Mutations in a Minibinder Directed at an Ester Cyclase

The target is an ester cyclase from an Actinomycetes bacterium.

Target sequence: MRQMVLKVGVATLAAVVLHRLRRRHRGGHEDVVRAYFDAWSDGDGEAMRDLVSDDYQAHVHMLEGTEERDADELISVVGSHAEAFSEVDYELHEVISHNGCVAVRATMHASHEETGRDGEIDGIAILRFDGDRIAEEWSSWDYLGLAGQLGLVESA

Starting binder sequence: MPAILTREEIRALLDSGLLDDLFGEYPDDSSDESERELVRAARPLFRFFQSFGFSRKQFVRFLRANA

Predicted structure:
Amino acid sequence: MRQMVLKVGVATLAAVVLHRLRRRHRGGHEDVVRAYFDAWSDGDGEAMRDLVSDDYQAHVHMLEGTEERDADELISVVGSHAEAFSEVDYELHEVISHNGCVAVRATMHASHEETGRDGEIDGIAILRFDGDRIAEEWSSWDYLGLAGQLGLVESA
Amino acid sequence: MPAILTREEIRALLDSGLLDDLFGEYPDDSSDESERELVRAARPLFRFFQSFGFSRKQFVRFLRANA
Repeated sequence: MRQMVLKVGVATLAAVVLHRLRRRHRGGHEDVVRAYFDAWSDGDGEAMRDLVSDDYQAHVHMLEGTEERDADELISVVGSHAEAFSEVDYELHEVISHNGCVAVRATMHASHEETGRDGEIDGIAILRFDGDRIAEEWSSWDYLGLAGQLGLVESA
Repeated sequence: MPAILTREEIRALLDSGLLDDLFGEYPDDSSDESERELVRAARPLFRFFQSFGFSRKQFVRFLRANA
């Protein structure tokens, strides 16, 4: 009885510790994802550098195929994006964590400096983590829809 | 009001060899006014895609998909 009680107590403690570790990792990844989109909103390339791994790779899905982007290219685009858009706000709708990946459905709201128009772009991203850093990303955004809203192309 | 780039104008950019003029850093001073107007109308769209980090090759792919 005493040995059985000790075994049950140890197993329960291990289950509690494992559950807390899983919750901590899941919450940590979602916090990094929110910081990732905040870095886009703020044009903060230094913050973005700290959020992604050195071997970060993005796969940006376009109608004709997928384009790849490394960490240096990501940082450059964060700067270009911040020069072209102001009042940038990424609204995260679903944030779903599973097996070291986070899936996000989001809407960016922004003012476009060159056209003087406001617009929004919808998208989905899957972000794969290596430790506490984003190592890989797959994304698809409605670039044509935004271009239409801004008057840059004829709307369908 | 900014210029609206139509599907017909996108197709003309792809077919006409004007992409090099579009990607150039200096003003296009060719004698053909319709070509100059087309390049001028397309530059804001090109800068829009540059702001998302798309290369010239990626921009051409987008144009082709939407022509």

All structures and outcomes described here are computed predictions, and none has been checked by experiment.

1. Carrying Q50R/R61E, the binder is predicted to bind no differently from the parent sequence, here the starting design. Position 50, in binder helix 3, only grazes target Ser80 as either glutamine or arginine. In helix 4, Arg61 rests against target Glu64, whereas the like-charged Glu61 makes no lasting contact. A new hydrogen bond involving the backbone, between binder Ser51 and target Ser80, may offset that loss. The parent is kept.

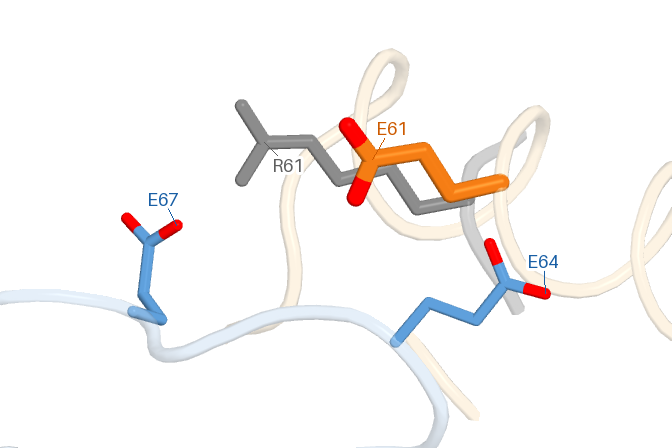
R61E near target Glu64 and Glu67, with the old side chain in gray, the new one in orange and target residues in blue. Here and below, any dashes link polar atoms that lie close in one sampled model; some don't hold up in repeat predictions, and the text doesn't count them.

2. Grafting A3D/G53I/F54M onto the parent sequence is predicted to loosen its grip greatly, and the candidate is discarded. No reliable complex emerges, so the new contacts are unknown. In the parent's loops, Ala3 brushes target Gly151, Gly53 lies near target Arg69 and Val77, and Phe54 leans on target Met62 and Tyr143. Branched isoleucine may not fit a turn made with glycine, although no mutation can be blamed individually.

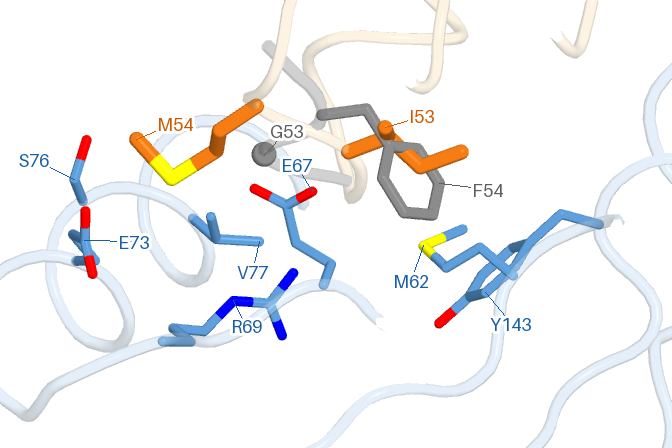
F54M and G53I with target Met62, Arg69, Val77 and Tyr143.

3. Swapped into the parent sequence, P2I/A3K is not expected to alter binding. In the binder's N-terminal loop, Pro2 lies against target Thr115 and Ala3 skims target Gly151. Both replacements merely brush target Leu152, so the longer side chains appear to find little to hold. Neither is retained.

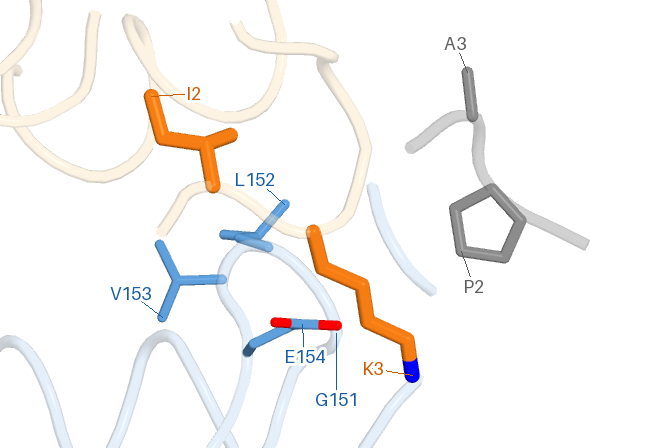
P2I and A3K near target Gly151, Leu152, Val153 and Glu154, with the old binder laid onto the new pose.

4. P2I/I4T is expected, relative to the parent sequence, to benefit binding. Ile2 keeps proline's contact with target Thr115 and also reaches Glu114. Thr4 preserves isoleucine's contacts with target Val153 and Glu154, while adding contact with Gly151 and a hydrogen bond to its backbone. Binder Phe54 also gains contact with target Glu67. Threonine is branched like isoleucine but bears a hydroxyl, which suits a loop with exposed backbone. Since P2I gave no gain in candidate 3, Thr4 is the likelier contributor, though it is not tested alone. This candidate becomes the parent.

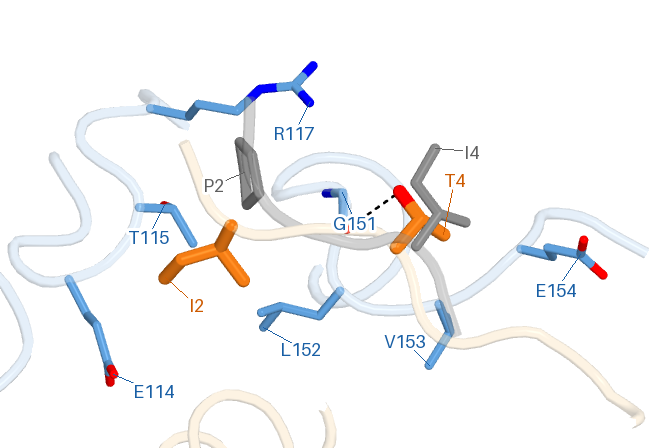
I4T and P2I with target Glu114, Thr115, Gly151, Val153 and Glu154.

5. The E9D/P44A variant is predicted to bind more avidly than the parent sequence, and both mutations are carried forward. The contacts do not explain the gain. Position 9, in helix 1, stays off the target, and Ala44 only skims target Glu114 and Leu152 where Pro44 pressed against Glu114. Binder Ile2 loses target Thr115, while binder Phe54 and Ser55 lose a contact and a hydrogen bond, respectively, with target Glu67. Removing a proline may help helix 3 form regularly, but that is conjecture.

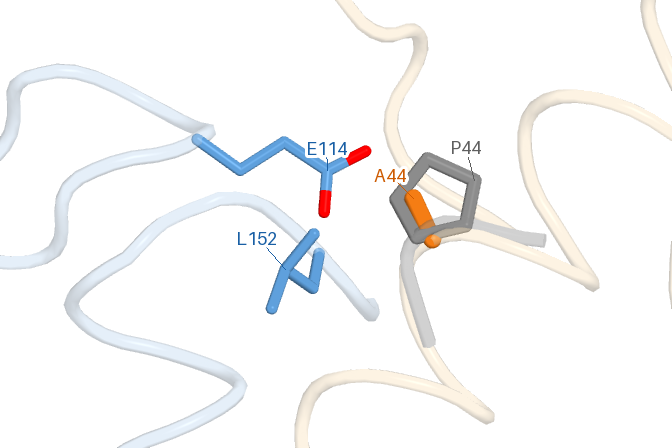
P44A beside target Glu114 and Leu152.

6. Carrying A44H/F52E, the binder is expected to bind about as strongly as the parent sequence. His44 contacts and hydrogen-bonds to target Glu114, which alanine hardly reached. In helix 3, Phe52 sits among target His81, Phe85, Met108, Tyr143 and Leu146. Glu52 keeps His81, Tyr143 and the backbone hydrogen bond to target Arg69, and trades the remaining nonpolar contacts for a hydrogen bond to His81. Binder Ile2 regains target Thr115, and backbone hydrogen bonds link binder Arg7 and Ser51 to target Glu154 and Ser80, respectively. Polar gains may balance the lost packing. The parent stands.

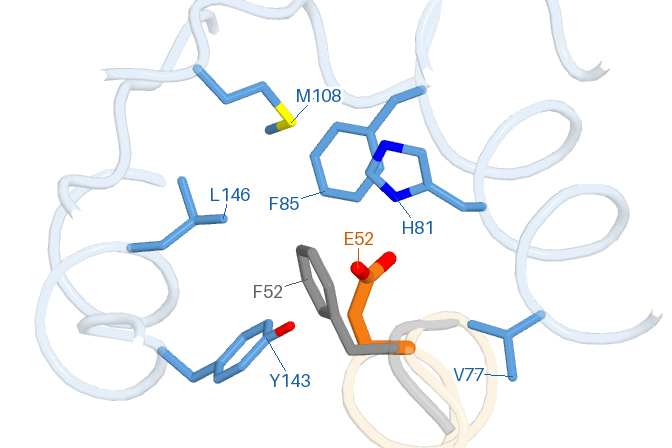
F52E among target His81, Phe85, Met108, Tyr143 and Leu146.

7. Grafting S31P/F54M/Q58L onto the parent sequence is predicted to improve its grip. Loop position 31 remains away from the target. Met54 retains phenylalanine's contact with target Met62 and exchanges Tyr143 for Leu63. In helix 4, Gln58 touched target Met62 and Glu67 and hydrogen-bonded to the latter. Leu58 gives up that bond but spreads across Met62, Glu64, Gly65 and Glu67. Binder Ser55 now hydrogen-bonds to target Glu67, including through the backbone, and binder Arg61 bonds to the backbone of target Glu64.

Aliphatic side chains may fit this stretch of strand and loop more closely, letting neighboring polar groups pair, though the credit cannot be divided. The tolerance of Met54 here also points suspicion in candidate 2 toward G53I or A3D. All three mutations enter the parent.

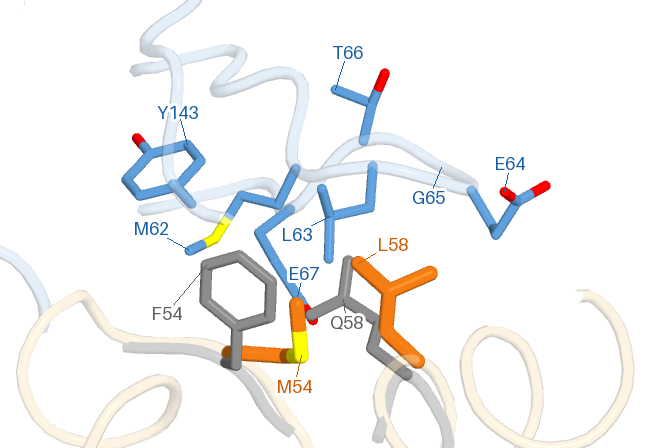
Q58L and F54M with target Met62, Leu63, Glu64, Gly65, Glu67 and Tyr143.

8. Swapped into the parent sequence, G24N/Y26E/R47K has no appreciable predicted effect on binding. Loop positions 24 and 26 lie outside the interface. In helix 3, Lys47 reproduces the salt bridge from Arg47 to target Glu114, suggesting that either positive side chain serves. The parent is unchanged.

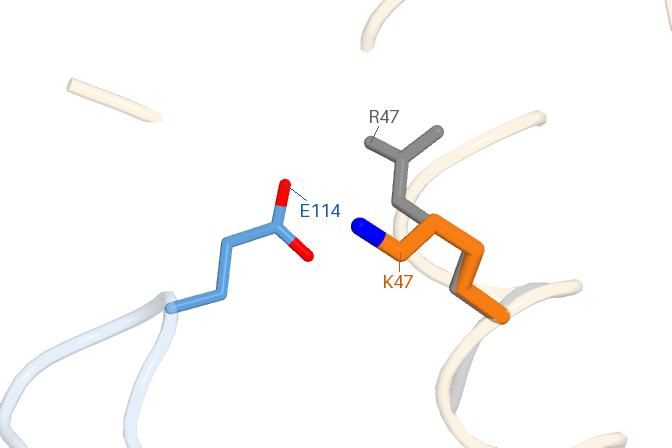
R47K opposite target Glu114.

9. A12T/D21A is predicted to be neutral for binding relative to the parent sequence. These positions, in binder helices 1 and 2, hold no steady contact with the target before or after, so the added hydroxyl and deleted charge have no partner there. Both mutations are dropped.

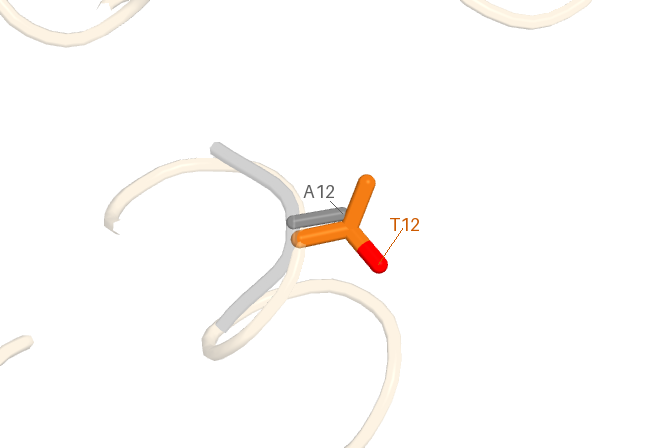
A12T, with no target residue close enough to draw.

10. The L45A/F49E/F52Y variant is expected to bind far less avidly than the parent sequence, and is rejected. Its bound arrangement cannot be modelled with confidence. All three sites lie in helix 3: Leu45 normally meets target Val153, Phe49 meets target Leu63 and Tyr143, and Phe52 meets target His81, Phe85, Tyr143 and Leu146. Shrinking one side chain, charging another and enlarging the third plausibly disrupts this largely nonpolar face. Since position 52 accepted glutamate in candidate 6, polarity there is not a sufficient explanation.

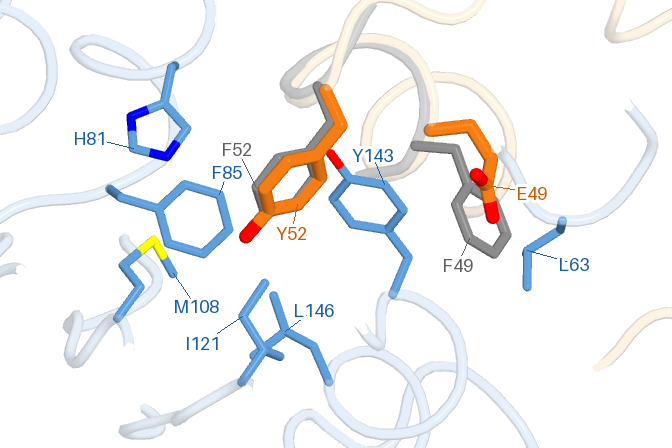
F52Y and F49E with target Leu63, His81, Phe85, Tyr143 and Leu146.

11. Carrying A12T/D29S/R43H, the binder is computed to be neither stronger nor weaker than the parent sequence. The sites, in helix 1, a loop and helix 3, do not engage the target in either form. A backbone hydrogen bond appears between binder Arg7 and target Glu154 without evident benefit, and the parent is retained.

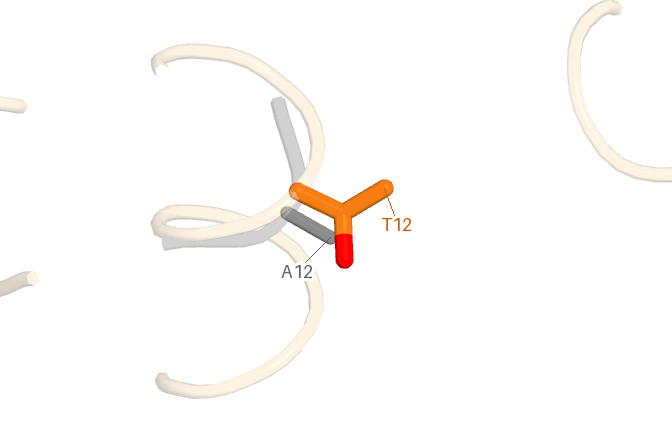
A12T, shown without any target residue in range.

12. Grafting G24N/E25G/A42G onto the parent sequence leaves its predicted grip unchanged. Loop positions 24 and 25 and helix 3 position 42 remain clear of the target. Glycine can destabilize a helix, but no cost to binding is apparent in the model. The mutations are set aside.

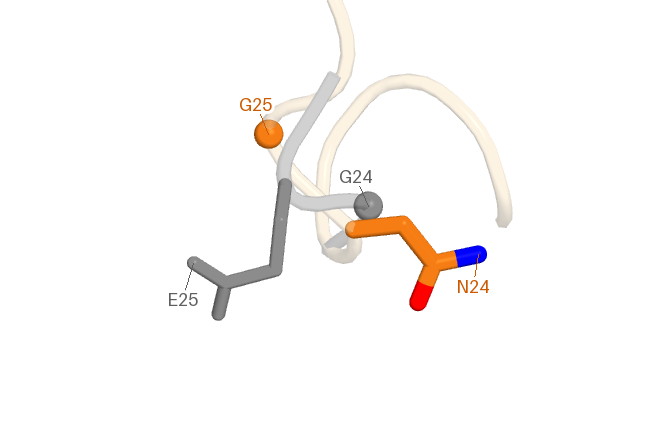
G24N and E25G, with no target residue near enough to show.

13. Swapped into the parent sequence, P27Y/D28L is not expected to change binding. Neither the original loop residues nor their larger, more hydrophobic replacements settle against the target. Nonpolar surface presumably helps only where it has a partner to cover, and the parent stays.

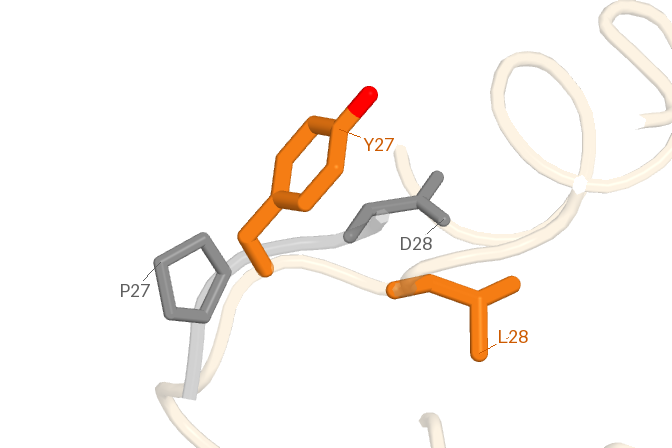
P27Y and D28L, with no target residue within drawing range.

14. I2A/F62Y is predicted, relative to the parent sequence, to be neutral for binding. Ala2 loses isoleucine's contact with target Glu114, while binder Leu45 picks up target Leu152. In helix 4, Tyr62 contacts target Leu63 and Leu144 just as phenylalanine does. The ring thus appears to tolerate a hydroxyl, and Ile2 seems to contribute little. Neither mutation is adopted.

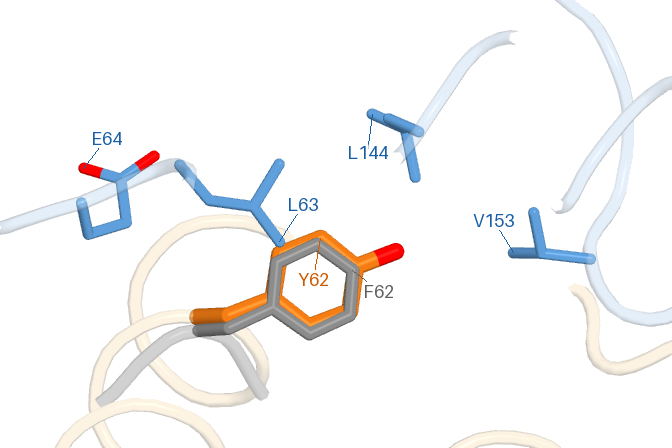
F62Y with target Leu63, Glu64, Leu144 and Val153.

15. The L19V/K57E variant is expected to bind about as well as the parent sequence. Neither the shortened residue in helix 2 nor the reversed charge in helix 4 affects a direct contact. The main-chain hydrogen bond between binder Ser51 and target His81 disappears at no clear cost. The parent is kept.

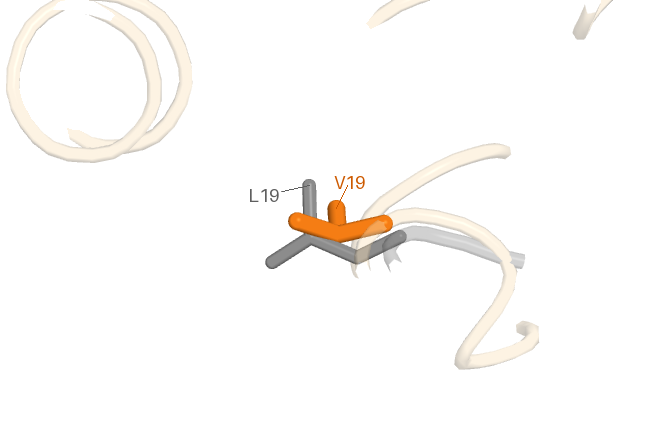
L19V, with no target residue close enough to appear.

16. Carrying F52M/S55Y, the binder is predicted to be weaker than the parent sequence. Met52 preserves the backbone hydrogen bond to target Arg69 and the contacts with His81, Phe85 and Tyr143, but loses Leu146. Tyr55 lies against target Glu67 and bonds to Glu73, forfeiting serine's hydrogen bonds to Glu67. Binder Leu45 gains target Leu152. Because Glu52 also lacked the Leu146 contact without a net penalty, replacing the small loop serine is a plausible cause, though the mutations are not separated. The candidate is discarded.

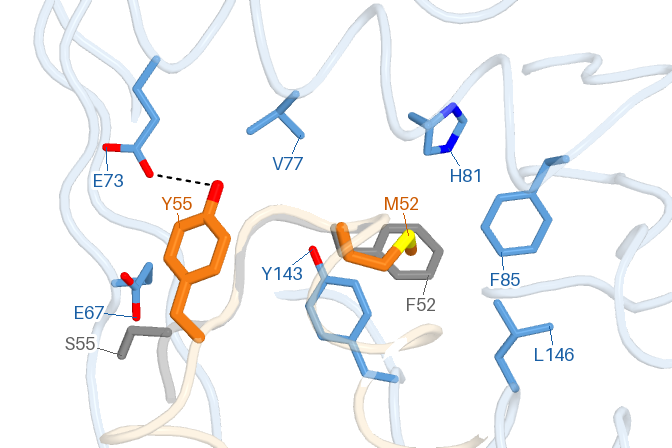
F52M and S55Y with target Glu67, Glu73, His81, Phe85, Tyr143 and Leu146.

17. Grafting E8A/D29S/K57E onto the parent sequence is predicted to leave its grip as it was. These mutations rearrange charge in helix 1, a loop and helix 4, all at positions without a persistent target partner. The result agrees with the earlier appearances of D29S and K57E, and the parent stands.

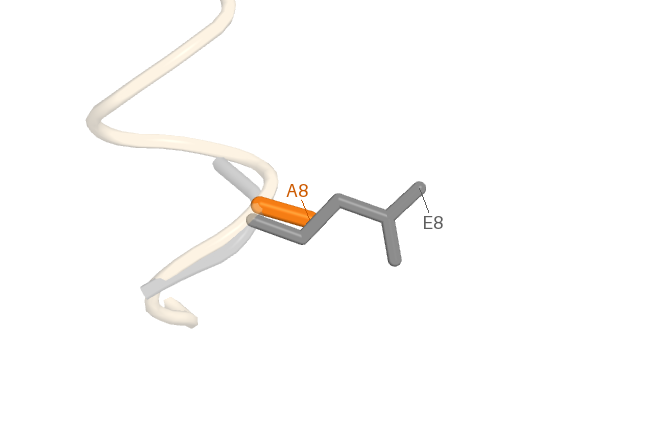
E8A, with no target residue near enough to draw.

18. Swapped into the parent sequence, R47A/F48M/S51W is expected to impair binding. Ala47 loses the salt bridge to target Glu114 and only grazes Glu83 and Ala84. Met48 keeps phenylalanine's contacts with target Phe85, Leu146, Ala147 and Leu152, but exchanges Leu150 for Tyr143. Trp51 gives up serine's main-chain bond to target His81. It reaches target Trp40, His81, Ala84, Phe85, Val88 and Met108, with a hydrogen bond to Tyr90 and a backbone one to Arg69.

Binder Phe52 meanwhile loses target His81 and Phe85, and binder Phe49 shifts from target Leu63 to Leu144. New contacts between binder Leu5 and target Val153, and a salt bridge from binder Arg40 to target Glu114, evidently do not compensate. The tryptophan may gain its extensive contacts by displacing its neighbors on helix 3, although the other mutations could also be responsible. The parent is retained.

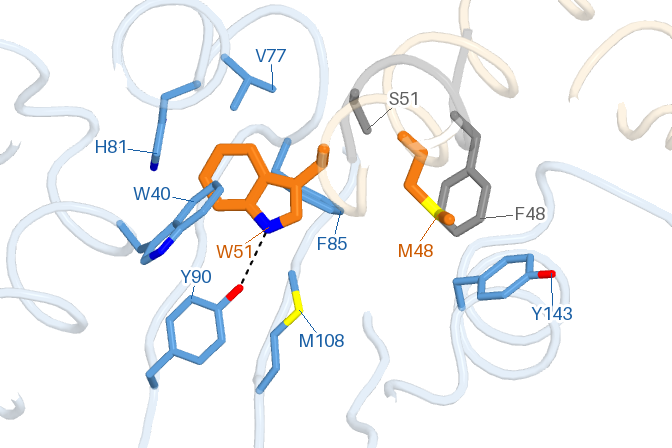
F48M and S51W with target Trp40, His81, Phe85, Tyr90, Met108 and Tyr143.

19. A3K/L38T is predicted to be neutral for binding compared with the parent sequence. Lys3, like alanine, only brushes target Gly151 and Leu152, and position 38 in helix 3 stays out of the interface. Neither mutation finds a new partner, and neither is kept.

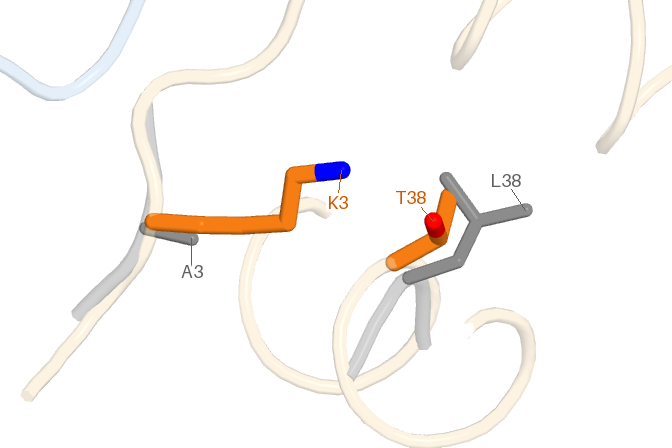
A3K and L38T, with no target residue drawn because none is close enough.

The best design overall is candidate 7, which carries P2I/I4T/E9D/S31P/P44A/F54M/Q58L. It is predicted to bind far better than the starting design, with a confidently modelled interface.

Final binder sequence: MIATLTREDIRALLDSGLLDDLFGEYPDDSPDESERELVRAARALFRFFQSFGMSRKLFVRFLRANA

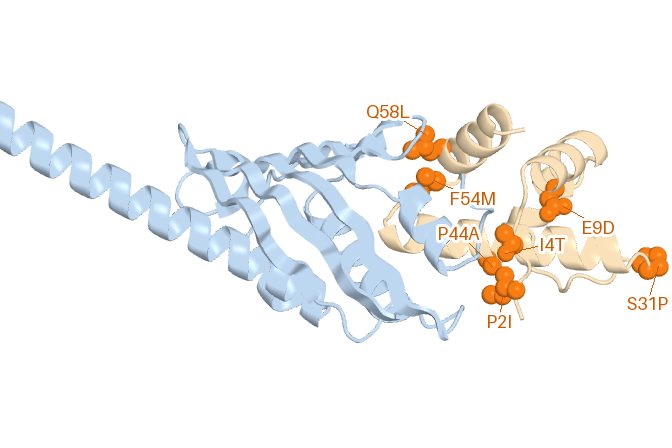
The whole final complex, with the target in pale blue, the binder in pale orange and side chains that differ from the start as orange spheres.

The predictions favor a hydrophobic face on binder helix 3. Leu45 covers target Val153, Phe48 covers Phe85, Leu146, Ala147, Leu150 and Leu152, and Phe49 covers Leu63 and Tyr143. Phe52 sits against target His81, Phe85, Tyr143 and Leu146, although glutamate is tolerated there alongside His44. At the edge, either arginine or lysine at binder position 47 pairs with target Glu114.

Along target Met62 to Glu67, the favored combination is aliphatic Met54 and Leu58, with Ser55 and Arg61 supplying hydrogen bonds. An aromatic ring at binder position 62, phenylalanine or tyrosine, covers target Leu63 and Leu144. In the N-terminal loop, Thr4 offers both packing and a hydrogen bond to the backbone of target Gly151, while binder Leu5 pairs with the main chain of target Leu152 and Glu154.

The predictions disfavor combinations that strip nonpolar side chains from binder positions 45 and 49, or that put bulky residues in place of Ser51, Gly53 or Ser55. Each of these warnings rests on mutations made together. Changes away from the interface, when made without any at it, bring no predicted gain.